Ranking nanobody variants against CheD

The nanobody covers a surface of the probable bacterial chemoreceptor glutamine deamidase CheD made mostly of loops, with contributions from strands and helices. This surface mixes hydrophobic side chains, exposed backbone and positive charges.

Target sequence: MSRPPLTVFLKPGELYFSAQPAVVSTLLGSCVAVTMFSRRKRIGAICHALLPSCRGEERCGERDELGGKYVECCVPMMLQELETRGVTRREIEAKVFGGADMFSVSVGGRAGVGTQNADIALKLLQEAGIRVVSQDLGGTSGRKLFFHTHTGEVFLKTLSKT

Starting nanobody: QLQLVESGGGLVQPGGSLRLSCEASGFTSEFSEWAWYRQAPGKQRELVAFINLGGGTAYADSVKGRFTISRDNAKNTVYLQMNSLRPEDTAIYYCAKLEITLDDYYELYWGKGTPVTVSS

In silico complex, binder last:
Amino acid sequence: MSRPPLTVFLKPGELYFSAQPAVVSTLLGSCVAVTMFSRRKRIGAICHALLPSCRGEERCGERDELGGKYVECCVPMMLQELETRGVTRREIEAKVFGGADMFSVSVGGRAGVGTQNADIALKLLQEAGIRVVSQDLGGTSGRKLFFHTHTGEVFLKTLSKT
Amino acid sequence: QLQLVESGGGLVQPGGSLRLSCEASGFTSEFSEWAWYRQAPGKQRELVAFINLGGGTAYADSVKGRFTISRDNAKNTVYLQMNSLRPEDTAIYYCAKLEITLDDYYELYWGKGTPVTVSS
Repeated sequence: MSRPPLTVFLKPGELYFSAQPAVVSTLLGSCVAVTMFSRRKRIGAICHALLPSCRGEERCGERDELGGKYVECCVPMMLQELETRGVTRREIEAKVFGGADMFSVSVGGRAGVGTQNADIALKLLQEAGIRVVSQDLGGTSGRKLFFHTHTGEVFLKTLSKT
Repeated sequence: QLQLVESGGGLVQPGGSLRLSCEASGFTSEFSEWAWYRQAPGKQRELVAFINLGGGTAYADSVKGRFTISRDNAKNTVYLQMNSLRPEDTAIYYCAKLEITLDDYYELYWGKGTPVTVSS
């Protein structure tokens, strides 16, 4: 008889790495979530990143103090942790969600923060050779997601305006 | 109910500066994004500046390099520093806050506006 999975709410700027089966939920506006999953190992990781790049204003890379604040830092941190656990890059299934423009700041073609977060997430995953198997990005509506770390499934709900 | 109160508007000469503030009172959540809009007489309301939860910003082209949006999460307050003001910046300035609620809904709240007049 299996135990119910742990339920985790992921706050903005946090990363989560599964140690046991979990359902990780989070709410996204202009922020992005990136999931990484290994079907062979049945482990996953997720971030909730707020900003595209640190650009030297705050340190990322080797330091972990920033957690998951920058997309530019989250992708390599998630990769390093999964690789430490014996996951190879070729087996990783990534998904990307969020990057909404709920105030329509991208009108006229200029890139808002949501678009910048989404674009750099996809760019970094491509550069790392990680296959993006699904995405739901942009638009004008926020999202609630549920990531199942043991199966890699993401259930997505579009937030409704009241 | 969440209420937004703007302050800091007024009359200023071209080239001058103003700092607008907008404080939210009432219930607020962890997930919020803010914007400043403005509406000049006879024109539609337009976006001026946006800031997300983590401090990421975007600006209308007409104000880039002159205006700076910032937020203080502990005070539930957003600011707009307006430098090098021009007569075409004359408008009523509104803050807006997007809240994501516990029922998987979001609401967009508007302030009442604070007038800014730039004239010699």

All structures and binding outcomes here are computed predictions, untested by experiment. Residues are numbered sequentially along each chain, without an antibody numbering scheme. Replacements are always in the binder, and each variant is built from and compared with the running best, initially the starting nanobody.

Problem. What does F31Y+Y105E, in CDR1 and CDR3, do to predicted affinity?

Solution. It increases, and this variant becomes the running best. Binder F31 lay against target F9, P12 and L27. Tyrosine instead contacts target L27, L28, G29, C31 and H48 and hydrogen-bonds to the backbone of G29, S30 and C31. Binder position 105 loses target S160 but keeps T162. The new hydroxyl plausibly anchors the ring, though neither replacement is tested alone.

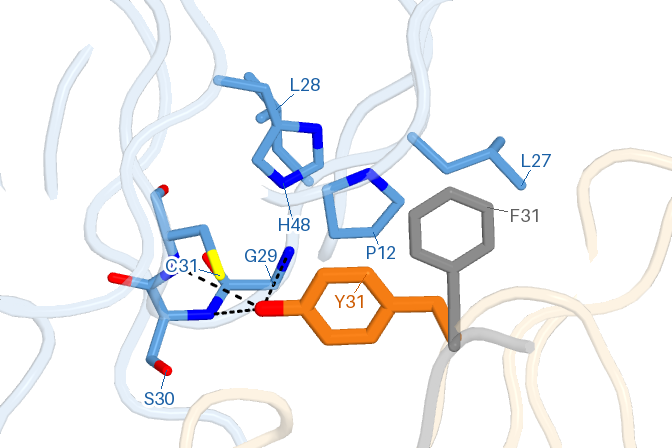
F31Y near target G29, S30 and C31, with the old side chain gray, the new one orange and target residues blue. These views use one predicted model apiece and draw its polar contacts as dashes; some don't hold up in repeat predictions, and the text doesn't count them.

Problem. How does A58D+E105Y, in CDR2 and CDR3, rank?

Solution. It ranks lower and is set aside. Binder A58 only grazed target V105, whereas aspartate forms a salt bridge with R110 and touches V113. Binder Y105 regains target S160. However, binder Y31 loses its hydrogen bonds to target G29 and S30, which may outweigh these gains.

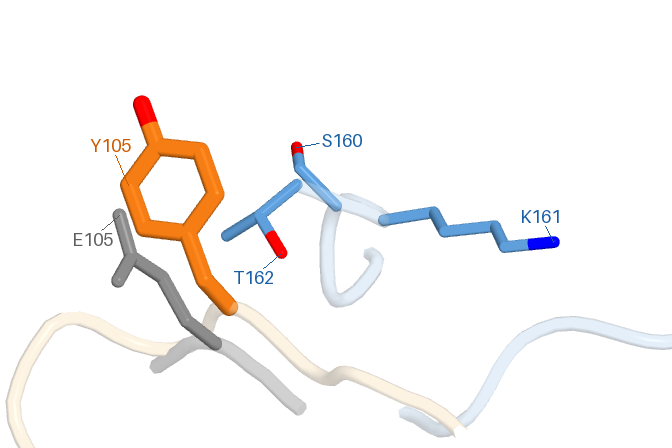
E105Y beside target S160, K161 and T162.

Problem. What happens with A58D alone?

Solution. Predicted binding is weaker, so alanine stays. The salt bridge to target R110 forms again, but the binder shifts and its Y31 loses the same hydrogen bonds. The charge pair seems to come at the expense of the fit in CDR1.

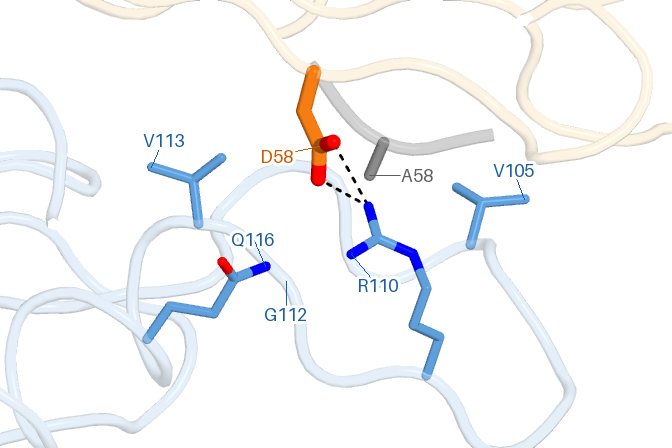
A58D with target V105, R110 and V113.

Problem. How does N52Y+I100Y, in CDR2 and CDR3, fare?

Solution. Predicted affinity decreases sharply, and the running best stands. Binder N52 hydrogen-bonded to target S30 and the L50 backbone, while binder I100 rested on target L27 and L159. The variant cannot be placed reliably, so its contacts are unknown. Either large ring could cause crowding.

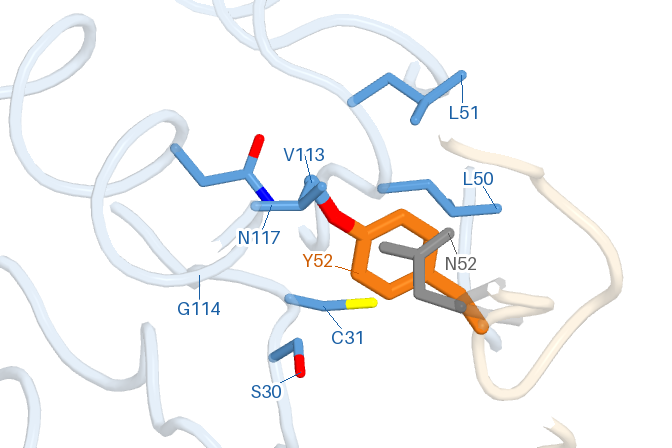
N52Y with target S30, L50 and V113.

Problem. What follows from E33H in CDR1?

Solution. The variant ranks far lower and is dropped. Glutamate hydrogen-bonded to target S30, including its backbone, and touched F103. No dependable complex emerges with histidine, whose shorter, mostly neutral side chain may be unable to reproduce those bonds.

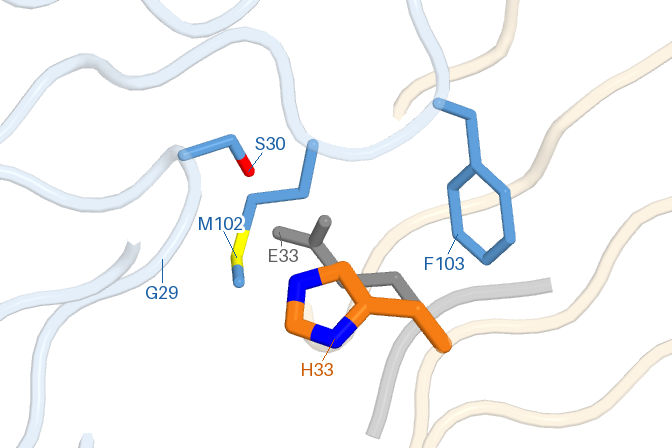
E33H with target S30, M102 and F103.

Problem. How does D104G in CDR3 affect predicted binding?

Solution. Predicted binding is stronger, and glycine is carried forward. Aspartate's salt bridges to target K144 and K157 disappear, while the backbone hydrogen bond to target S160 survives. Binder D103 gains a hydrogen bond from its backbone to target K157, and binder A58 meets target V105. Salt bridges can barely repay the cost of shedding water, and glycine may let the loop settle differently.

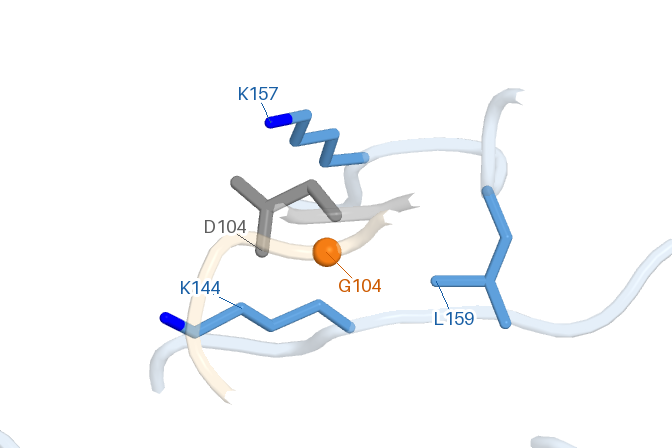
D104G near target K144, K157 and L159.

Problem. Where does L98Q+L108Y, both in CDR3, rank?

Solution. It ranks lower, so both leucines remain. Glutamine keeps leucine's contacts with target M102 and F103. Tyrosine keeps target F103, adds M102 and K161, and hydrogen-bonds to the M102 backbone. Elsewhere, contacts of binder A58 and D61 are lost. A polar amide on a hydrophobic patch may be costly, but the replacements are not separated.

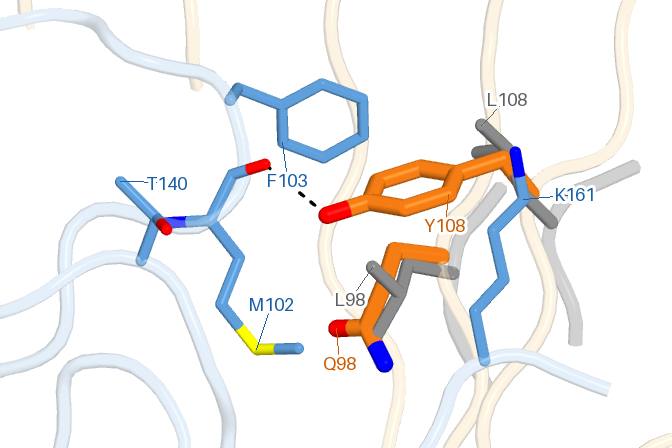
L98Q+L108Y around target M102, F103 and K161.

Problem. What is the effect of I100L+Y106V in CDR3?

Solution. Predicted affinity increases, giving a new running best. Leucine retains isoleucine's contacts with target L27 and L159 and also reaches L28 and M102. Valine gives up tyrosine's contact with target M102 but stays against L159, S160 and K161. Backbone hydrogen bonds to target S160 are lost, while those to T162 persist. Leucine's branching may suit this hydrophobic patch better, although valine could also contribute.

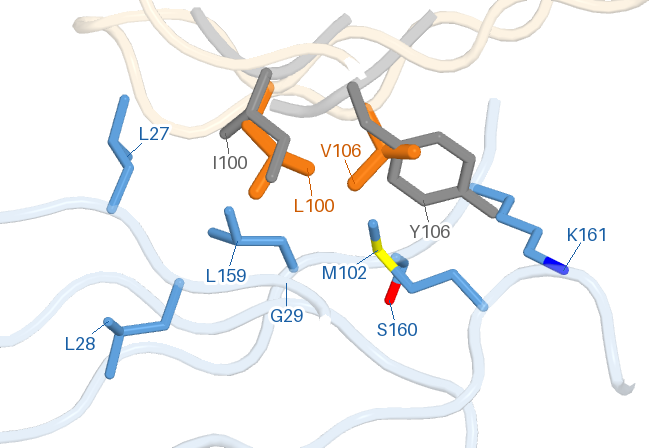
I100L+Y106V with target L27, L28, M102 and L159.

Problem. What does D103S in CDR3 do to the ranking?

Solution. The ranking is essentially unchanged, and aspartate stays. The hydrogen bond from its backbone to target K157 gives way to a marginal contact, while binder E105 gains contact with target T162. The charge at position 103 appears dispensable.

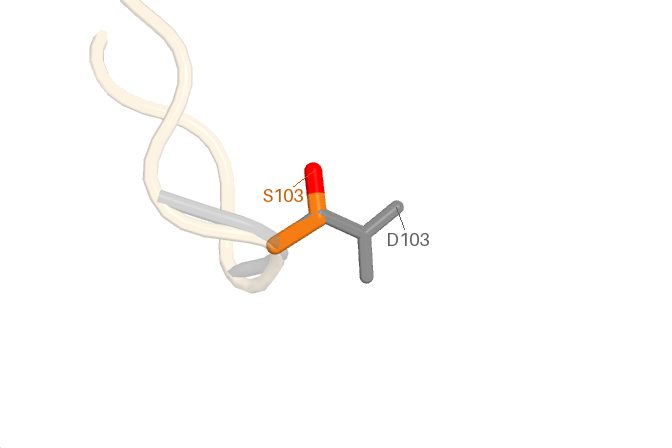
D103S, with no target residue close enough to draw.

Problem. How does N52D+L100I, in CDR2 and CDR3, compare?

Solution. Predicted binding is much weaker, and neither replacement is kept. Aspartate holds the hydrogen bond to target S30 but loses the one to the L50 backbone, perhaps because it lacks asparagine's donor group. Isoleucine loses target L28. Binder Y31 also loses its contacts with target L27 and H48 and its bond to C31. Either replacement may share in the decline.

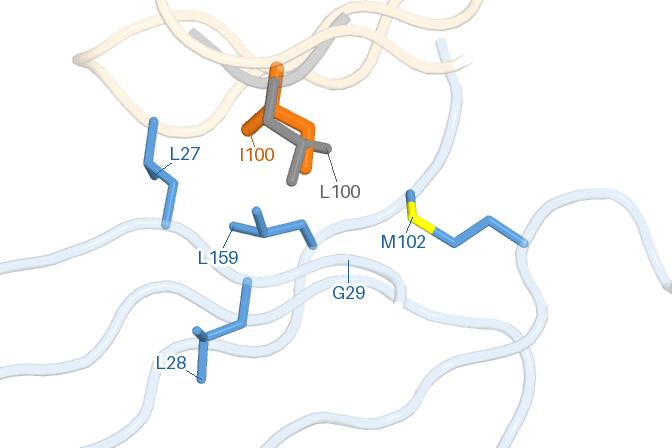
L100I among target L27, L28, M102 and L159.

Problem. What does G104D do in the present CDR3?

Solution. Predicted affinity holds about level, so glycine remains. Glycine only brushed target K157 and L159, and aspartate restores the salt bridges to K144 and K157. They again bring no net benefit, and glycine's earlier advantage seems to depend on the surrounding loop.

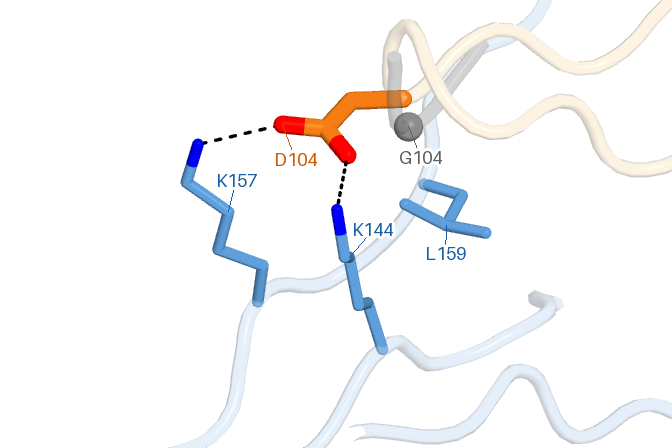
G104D beside target K144, K157 and L159.

Problem. How does L102E+E105T in CDR3 fare?

Solution. It ranks about the same and is not adopted. Like leucine, binder E102 touches target F9 and bonds through its backbone to K144, which may explain the tolerance. Threonine makes fuller contact with target T162 than glutamate did, and hydrogen bonds appear elsewhere, without evident benefit.

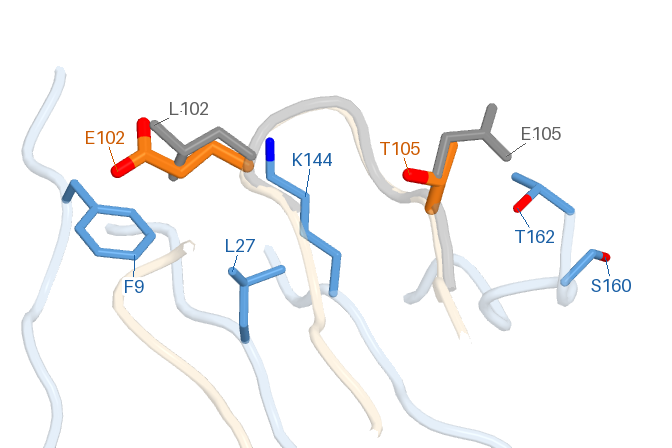
L102E+E105T with target F9, K144 and T162.

Problem. What comes of T101M in CDR3?

Solution. Predicted binding hardly changes, and threonine is retained. Both side chains merely skim target L27, so this position probably contributes little.

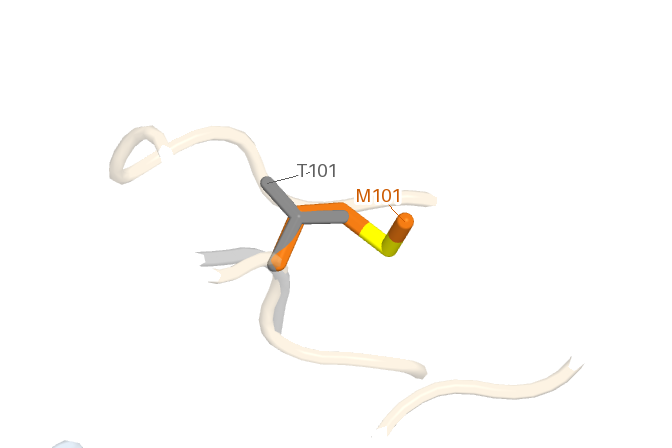
T101M, with no target residue near enough to show.

Problem. How does E33D+A35E in CDR1 affect predicted affinity?

Solution. It decreases greatly, leaving the running best in place. Binder E33 bonded to target S30 and touched M102, and binder A35 sat against target F103. The new arrangement is too uncertain to interpret. Aspartate may fall short of target S30, or glutamate may force bulk and charge against F103.

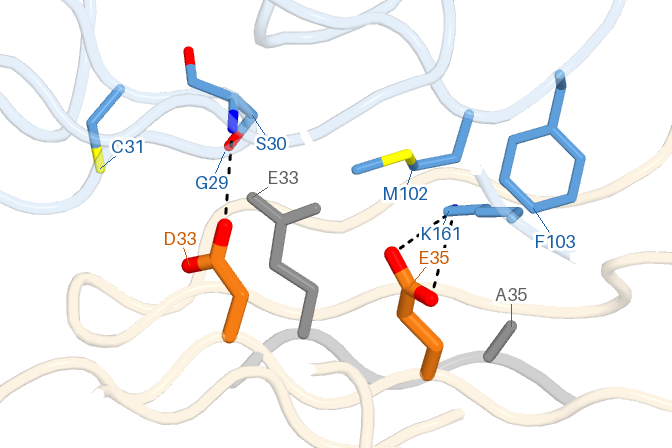
E33D+A35E near target S30, M102 and F103.

Problem. Where does L100I+G104D in CDR3 rank?

Solution. This variant ranks lower and is discarded. Aspartate regains the salt bridges to target K144 and K157, but isoleucine loses L28 and M102, and the backbone of binder L102 loses its bond to target K144. Since G104D alone was neutral on this running best, L100I is the likely cause, at least in this combination.

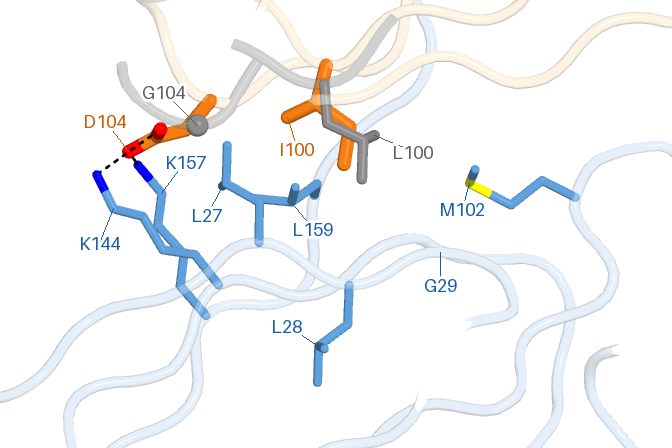
L100I+G104D with target L28, M102, K144 and K157.

Problem. What does N52Y in CDR2 do by itself?

Solution. Predicted binding is far weaker, so asparagine stays. Its hydrogen bonds to target S30 and L50 are exchanged for a complex with no trustworthy geometry. Tyrosine alone is enough for a large loss, probably because this site needs a compact polar group.

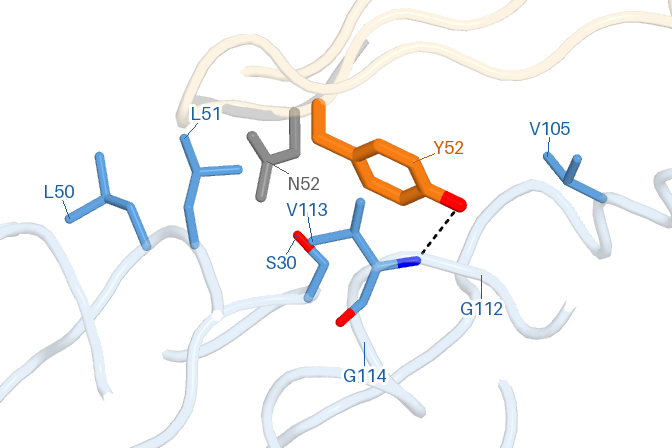
N52Y amid target S30, L50 and V113.

The overall best carries F31Y+I100L+D104G+Y105E+Y106V. It ranks far higher than the start, and its interface is predicted with confidence.

Final nanobody: QLQLVESGGGLVQPGGSLRLSCEASGFTSEYSEWAWYRQAPGKQRELVAFINLGGGTAYADSVKGRFTISRDNAKNTVYLQMNSLRPEDTAIYYCAKLELTLDGEVELYWGKGTPVTVSS

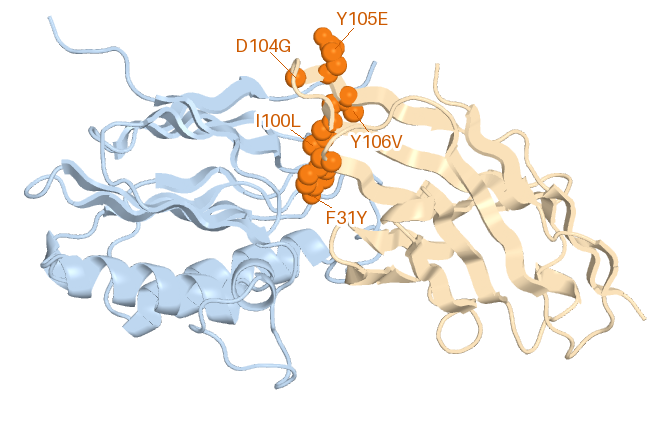
The final complex, with the target pale blue, the binder pale orange and side chains that differ from the start as orange spheres.

The predictions favor a binder that hydrogen-bonds precisely to the target loop from G29 to C31. That means tyrosine at binder position 31, glutamate at 33 and asparagine at 52, which also reaches the target L50 backbone. Around this polar center they favor hydrophobic packing: binder L100 against target L27, L28, M102 and L159, and binder A35, Y37, F50, L98 and L108 around target F103. Valine suffices at binder position 106, where the backbone pairs with target T162.

Binder positions 101 to 105 appear more tolerant, with glycine at 104 ranking at least as high as aspartate. The predictions argue against bulk at binder position 52 and histidine at 33. Less certainly, because these came in pairs, they disfavor aspartate at either site and polar replacements beside target F103. Salt bridges from binder positions 58 and 104 bring no predicted gain, and are best avoided when they disturb the central hydrogen bonds.